The target is a bacterial ester cyclase.

Target sequence: MVFARRDRGRALPDRQSDHRHGADLRLARRSAGALSTMSETTLVTLAERWRLLWNGDLALGREIIADDFVAHAAPMTGSGDDLIRGRTALEAWISGIHELLDELAFTYELGPITQGNLMAVRWRARGCYRGGFPGSPPEAIGRAVTFTGTDSLRTEDGCIVEYWGNADSLLFVQQLGVQTMPGY

Starting binder sequence: MTKEQFEELVRLAMEQSERQAKIADEIVEKQKKAGASEEQLEGVRKILYSIIENEAKGFMLFLKELEKS

Modelled complex:
Amino acid sequence: MVFARRDRGRALPDRQSDHRHGADLRLARRSAGALSTMSETTLVTLAERWRLLWNGDLALGREIIADDFVAHAAPMTGSGDDLIRGRTALEAWISGIHELLDELAFTYELGPITQGNLMAVRWRARGCYRGGFPGSPPEAIGRAVTFTGTDSLRTEDGCIVEYWGNADSLLFVQQLGVQTMPGY
Amino acid sequence: MTKEQFEELVRLAMEQSERQAKIADEIVEKQKKAGASEEQLEGVRKILYSIIENEAKGFMLFLKELEKS
Repeated sequence: MVFARRDRGRALPDRQSDHRHGADLRLARRSAGALSTMSETTLVTLAERWRLLWNGDLALGREIIADDFVAHAAPMTGSGDDLIRGRTALEAWISGIHELLDELAFTYELGPITQGNLMAVRWRARGCYRGGFPGSPPEAIGRAVTFTGTDSLRTEDGCIVEYWGNADSLLFVQQLGVQTMPGY
Repeated sequence: MTKEQFEELVRLAMEQSERQAKIADEIVEKQKKAGASEEQLEGVRKILYSIIENEAKGFMLFLKELEKS
């Protein structure tokens, strides 16, 4: 899910990595060979590294995010067509949330719940709003923010290949004191 | 996964959707009090409920994948 508007001013991050899939696939195969013997305990470790990635350790992206990664995250405009593709786009998304919230931290409240190569975690995010969300008044800066969600993940060879985001996005927006929706 | 784990995921997702719907209604009501026209309110309502629906759709697709595996 996308919490920040990224379409204003036509500043679109590069979310396409189709031209890199071939070369990255060869590299992923070499890395995947080392991870092909992962146990369920190792999947628990992958879930922890996913949490650390969202907490800002972006270097983990090269280790745990597959070259052909896809995220299903709806933008705040209500469009269902916008997919986040590739490691670079995911890292930009995570960085964007950290620009809005000081001391942003994700913790797990349930899971990982695993079945085969699928897993889900219920998380809670906490942070302090530092400003920058469209429509939020200056009075909201400094507010403690908390919201929850479920990250649903498909894995292959010890890497995360697909992500379905599900979060309390309106709870987040409400805490920022947004009085009107953008464009109204 | 256990039956209990699956049921807990579903319960939490349903509670979240209900909470989001209540918040959507609160946002619409605030804009009504701020003088938004009925046409503007209908547009806002549509956007808010599309966000909620898209969140639920992704999770429901994942649940279907879990039931297959």

All structures and outcomes here are computed rather than measured, with each replacement's effect inferred from a predicted interface.

## Mutant 1: L12D and Q16G

In the binder's first helix, L12 rests against target R122, while Q16 hydrogen-bonds to target R122, N166 and the A167 backbone. How would you rate L12D with Q16G for predicted affinity: positive, negative or null?

Result: Negative, most likely. D12 still meets R122, but G16 only grazes target D168. Glycine forfeits the side-chain bonds and may loosen the helix, though L12D could contribute too. The starting sequence remains the working design.

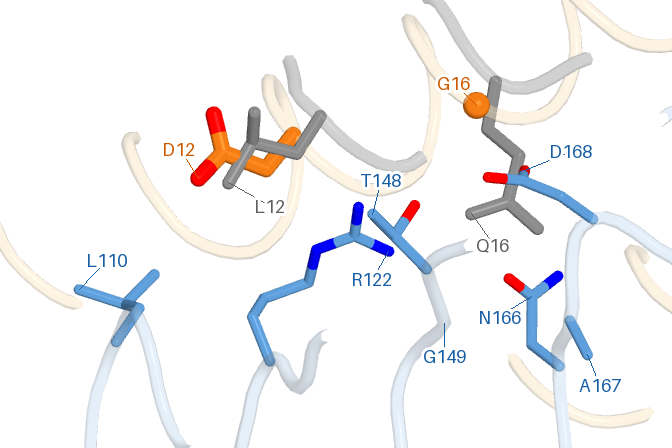
Q16G and L12D near target R122, N166 and D168, with old side chains gray, new ones orange and target residues blue. These views use one predicted model apiece and draw its polar contacts as dashes; only those that persist from model to model count as bonds in the text.

## Mutant 2: L12M and Q40Y

Binder L12 leans on target R122, and Q40, in the second helix, skims target Y184. Do L12M and Q40Y improve or worsen predicted binding?

Result: Neither; the pair looks neutral and is dropped. M12 adds target L110 and Y40 settles against Y184, but these contacts apparently add little.

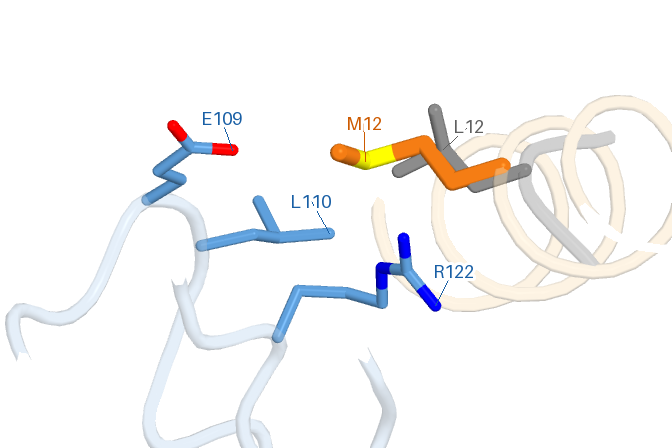
L12M beside target L110 and R122.

## Mutant 3: Q20Y and I23V

Binder Q20 hydrogen-bonds to the target backbone at A167 and L171, and I23 lies against target L170, L171 and Q174. Does the Q20Y/I23V variant represent a predicted improvement in binding?

Result: No, a regression, so it is discarded. Y20 touches L170 without those bonds, and the shorter V23 loses L171. Either loss could be responsible.

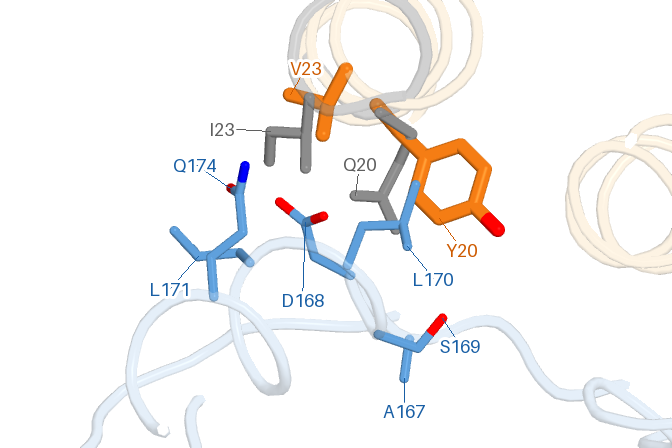
Q20Y and I23V near target A167, L170, L171 and Q174.

## Mutant 4: L48Y and E65K

In the binder's second helix, L48 contacts target L170 and M181, while E65 brushes target L118 and R154. Are L48Y and E65K expected to increase affinity?

Result: No; no change is expected, and neither is kept. Y48 retains both neighbours and bonds to the target's Q179 backbone, while K65 meets target W164. Both may be tolerated, or their effects may cancel.

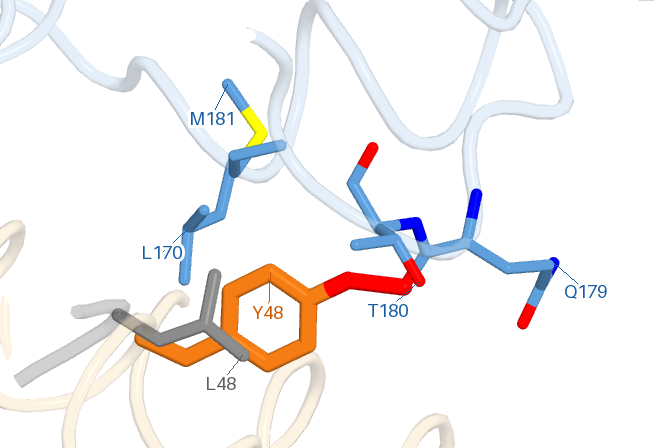
L48Y among target L170, Q179 and M181.

## Mutant 5: G58A

Binder G58, in the second helix, makes only faint contact with target W164. Is G58A positive, negative or null for predicted affinity?

Result: Positive, most likely, and this becomes the working design. A58 lightly touches target H72, W164 and G165. Alanine favors helices more than glycine does, so it may steady the binder while filling a small gap.

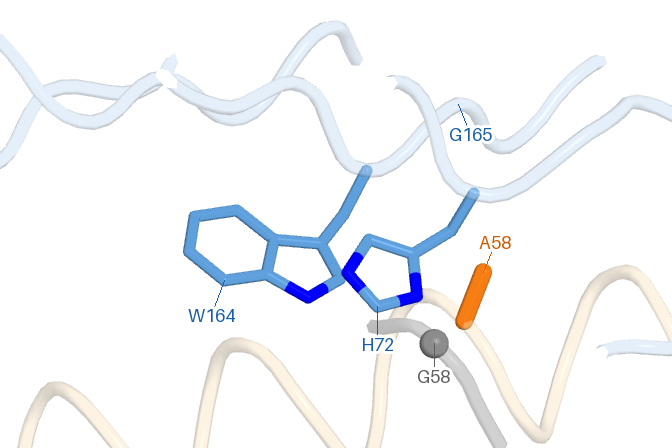
G58A facing target H72, W164 and G165.

## Mutant 6: Q16E and L61Y

Binder Q16 hydrogen-bonds to target R122, N166 and the A167 backbone, while L61 skims target H72 and W164. Can you tell whether Q16E with L61Y improves or worsens modelled binding?

Result: It worsens it, and the pair is dropped. E16 forms a salt bridge with R122 and bonds to target T148, but loses N166 and A167 and lies near the target's negative D168. Repulsion may offset the bridge, although Y61, now against W164, could share the blame.

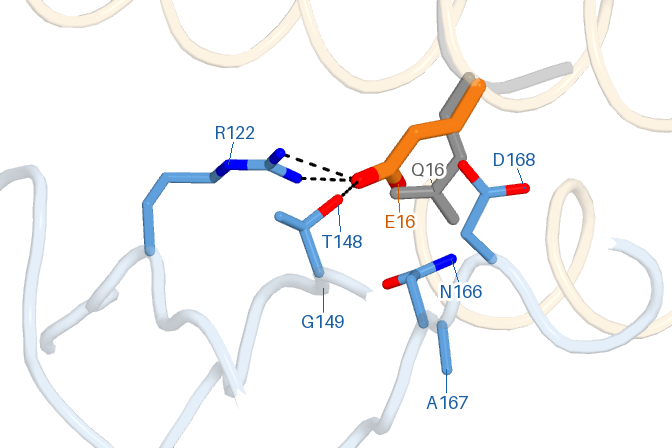
Q16E near target R122, T148 and D168.

## Mutant 7: E65L

In the working design, binder E65 lies against target W164 and forms a salt bridge with target R154. Is the E65L variant a predicted improvement?

Result: No, a regression, so E65 stays. Leucine keeps W164 but loses the bridge. Since lysine seemed tolerated in mutant 4, this position may prefer a polar side chain without strictly needing an acid.

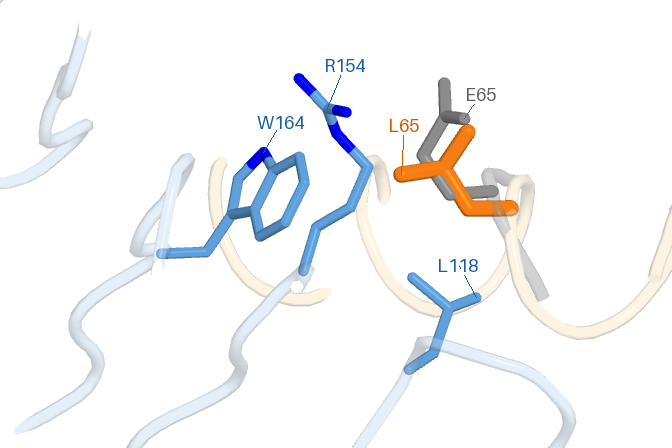
E65L beside target R154 and W164.

## Mutant 8: L66F

Near the end of the binder's second helix, L66 contacts target Q115 and L118, and its backbone hydrogen-bonds to Q115. Is L66F expected to increase affinity?

Result: No; a decrease is expected, and L66 stays. F66 keeps Q115 but loses L118, suggesting that a flat ring fits less well than branched leucine.

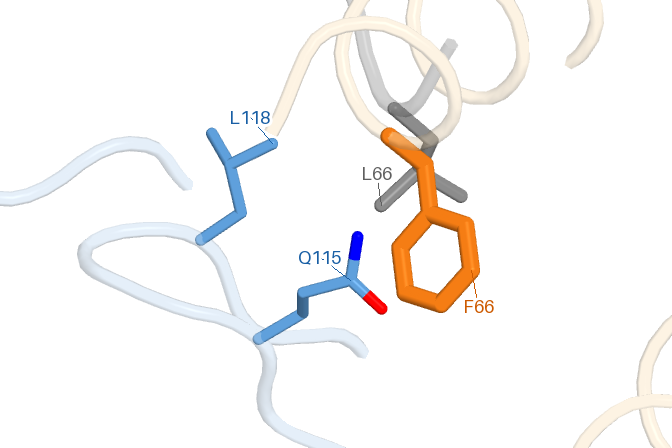
L66F beside target Q115 and L118.

## Mutant 9: Q16Y and E55H

Binder Q16 bonds to target R122, N166 and the A167 backbone. From the other helix, E55 bonds to target N166, S169 and that same backbone. How would you rate Q16Y with E55H for predicted affinity?

Result: Positive, most likely; both join G58A in the working design. Y16 lies across target G149, T150 and N166, hydrogen-bonding to R122, T150 and the G149 backbone. H55 keeps the A167 and S169 bonds, adds one to the target's G165 backbone and touches target A74. Polar rings may suit this surface by covering it while still bonding, but neither replacement can be credited alone. Binder E65 loses its salt bridge, which therefore seems dispensable.

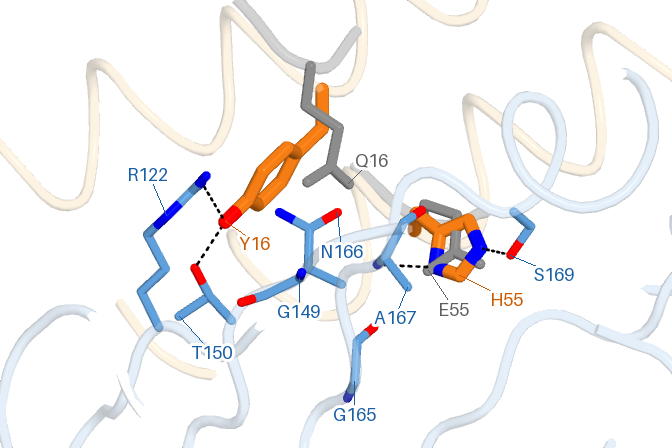
E55H and Q16Y near target R122, T150, G165, N166 and S169.

## Mutant 10: R19Y and L61D

Binder R19 forms a salt bridge with target D168, and L61 grazes target H72 and W164. Do R19Y and L61D improve or worsen predicted binding?

Result: They worsen it and are discarded. Y19 trades the bridge for contact with target L171, D61 only skims W164, and binder Y16 loses its bonds to target R122 and G149. Those polar losses may explain the decline, though aspartate could also weaken the helix.

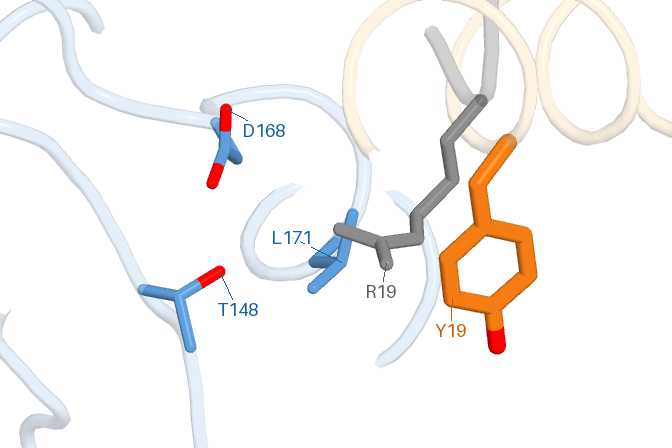
R19Y near target D168 and L171.

## Mutant 11: H55Y

Binder H55 touches target A74, N166 and A167, and bonds to target S169 and the G165 and A167 backbones. Does H55Y represent an improvement in modelled binding?

Result: No; it is predicted to be neither better nor worse, so H55 stays. Y55 keeps the S169 bond and spreads over G165 and S169, perhaps making up for the backbone bonds it loses.

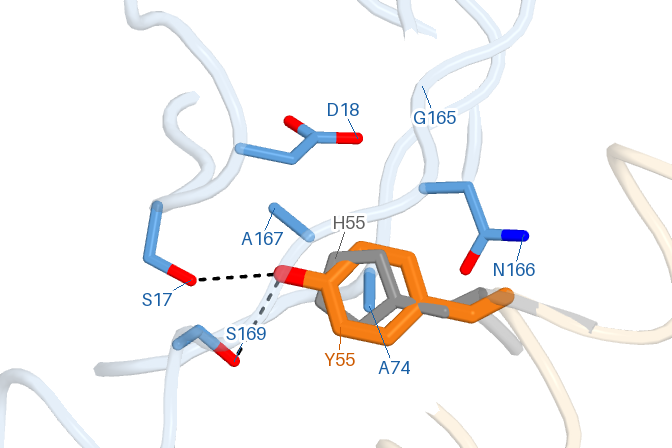
H55Y near target A74, G165, A167 and S169.

## Mutant 12: V44A

Binder V44, in the second helix, rests against target M181. Is V44A expected to increase affinity?

Result: No; no change is expected, and V44 stays. Alanine makes no lasting contact with the target, suggesting that valine's contact contributes little.

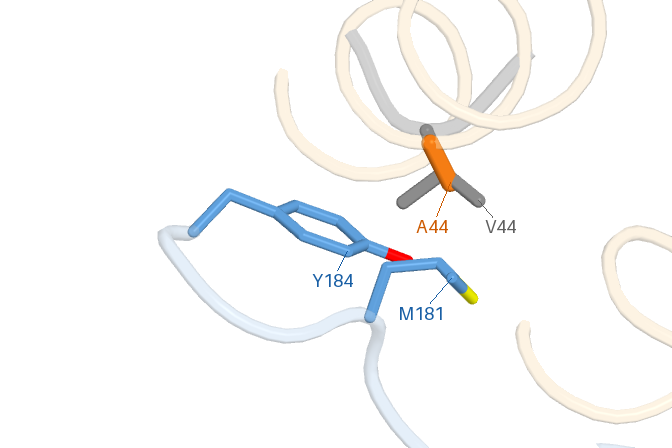
V44A near target M181 and Y184.

## Mutant 13: I47L

A helical turn further along, binder I47 touches target Y184. Would you rate I47L positive, negative or null for predicted affinity?

Result: Null, most likely, so I47 stays. L47 keeps Y184 and also reaches target T77 and M181. These loops seem to accept either hydrophobic shape.

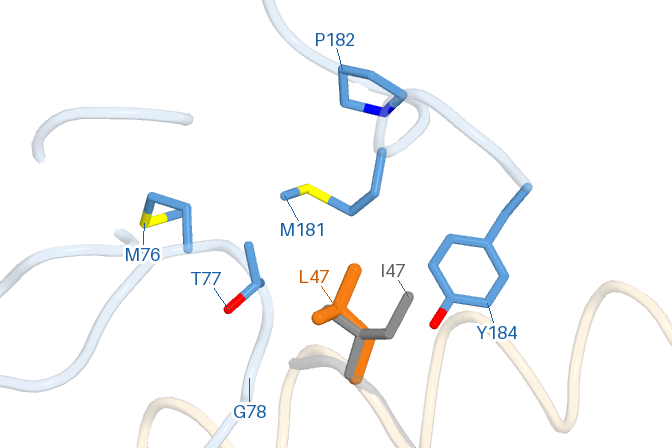
I47L among target T77, M181 and Y184.

## Mutant 14: Q40I and V44F

Binder Q40 brushes target Y184, while V44 contacts target M181. Do Q40I and V44F improve or worsen predicted binding?

Result: Neither; the pair looks neutral and is left out. I40 remains marginal, while F44 spans target Q179, T180, M181 and Y184. With both smaller and larger side chains tolerated at 44, the target's tail may be too flexible to reward extra contact.

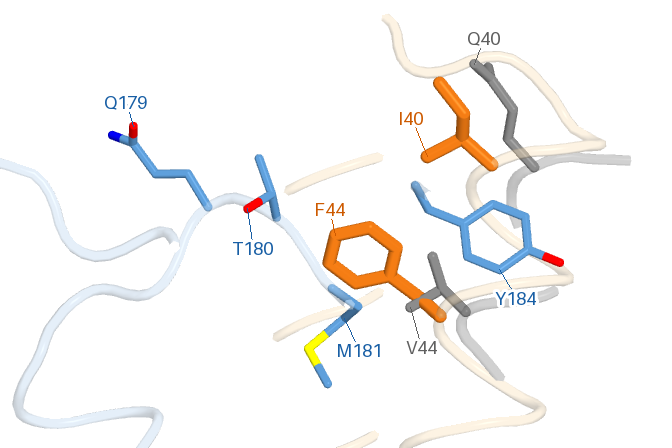
V44F and Q40I near target Q179, T180, M181 and Y184.

## Mutant 15: N54K

Binder N54 touches target A74 and hydrogen-bonds to the loop backbone at target G78 and S79. Is the N54K variant a predicted improvement?

Result: No; modelled binding is neither better nor worse, so N54 stays. K54 keeps A74 and the S79 bond, gives up G78 and reaches target D82 without forming a salt bridge. The exchange appears even.

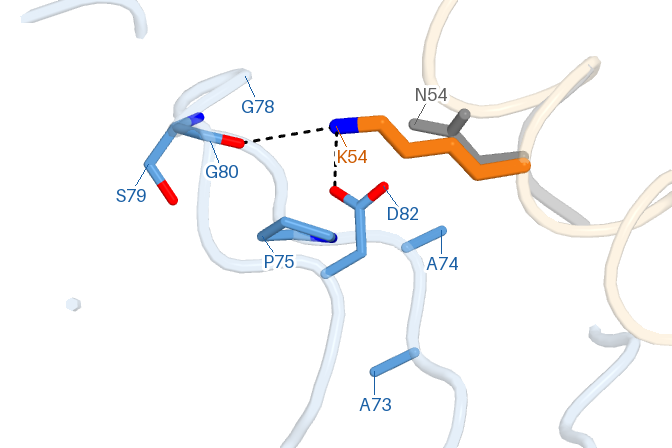
N54K near target A74, G78, S79 and D82.

## Mutant 16: F59L

Binder F59, in the second helix, lies against target N166. Is F59L expected to increase affinity?

Result: No; a large decrease is expected, and F59 stays. Leucine scarcely reaches N166, and binder Y16 loses its packing against target T150. The phenylalanine ring may both cover the target and brace Y16, though these modest contact changes do not fully explain so large a drop.

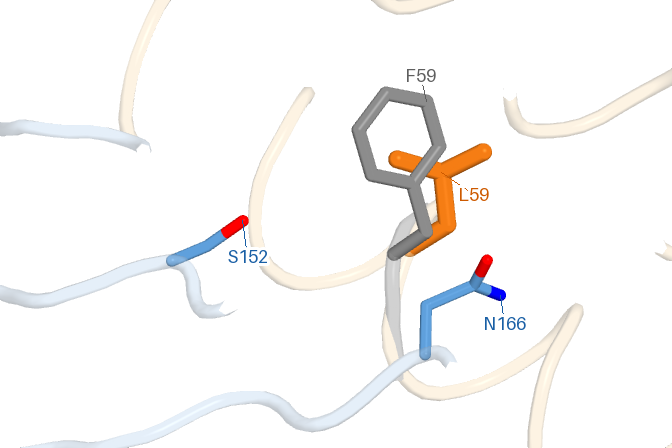
F59L near target S152 and N166.

## The final design

The best design is mutant 9, carrying Q16Y, E55H and G58A, and is predicted to bind far better than the start.

Final binder sequence: MTKEQFEELVRLAMEYSERQAKIADEIVEKQKKAGASEEQLEGVRKILYSIIENHAKAFMLFLKELEKS

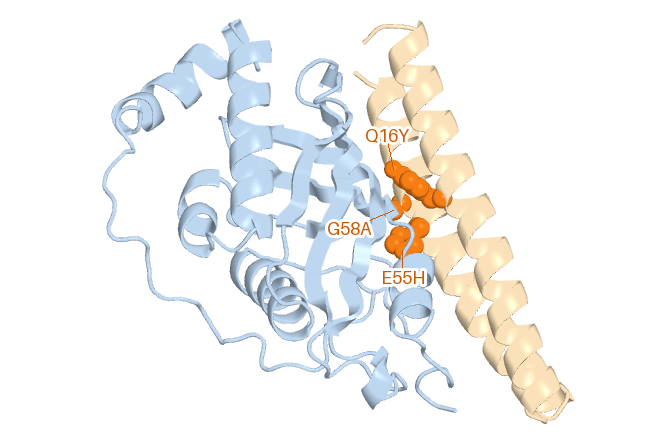
The whole final complex, with the target pale blue, the binder pale orange and the changed side chains as orange spheres.

The predictions favor a binder that covers the target's strands around T150 and N166 with rings: phenylalanine at binder 59, tyrosine at 16, and histidine or tyrosine at 55, with the gain from 16 and 55 seen only jointly. They also favor alanine over glycine at 58, leucine at 66 against target L118, and a polar residue at 65.

Paired replacements suggest keeping binder R19 opposite target D168, Q20 bonding to the target backbone, I23 against target L171, and perhaps L61. Hydrophobic binder L48, I51 and I52 meet target L170, and F62 meets target L118 and W164, though the last three were never varied.

The predictions argue most strongly against shrinking F59 to leucine, and also against phenylalanine at 66, leucine at 65 and, less certainly, glycine or glutamate at 16. Extra contact from binder 40, 44 and 47 with the target's tail brings no predicted gain.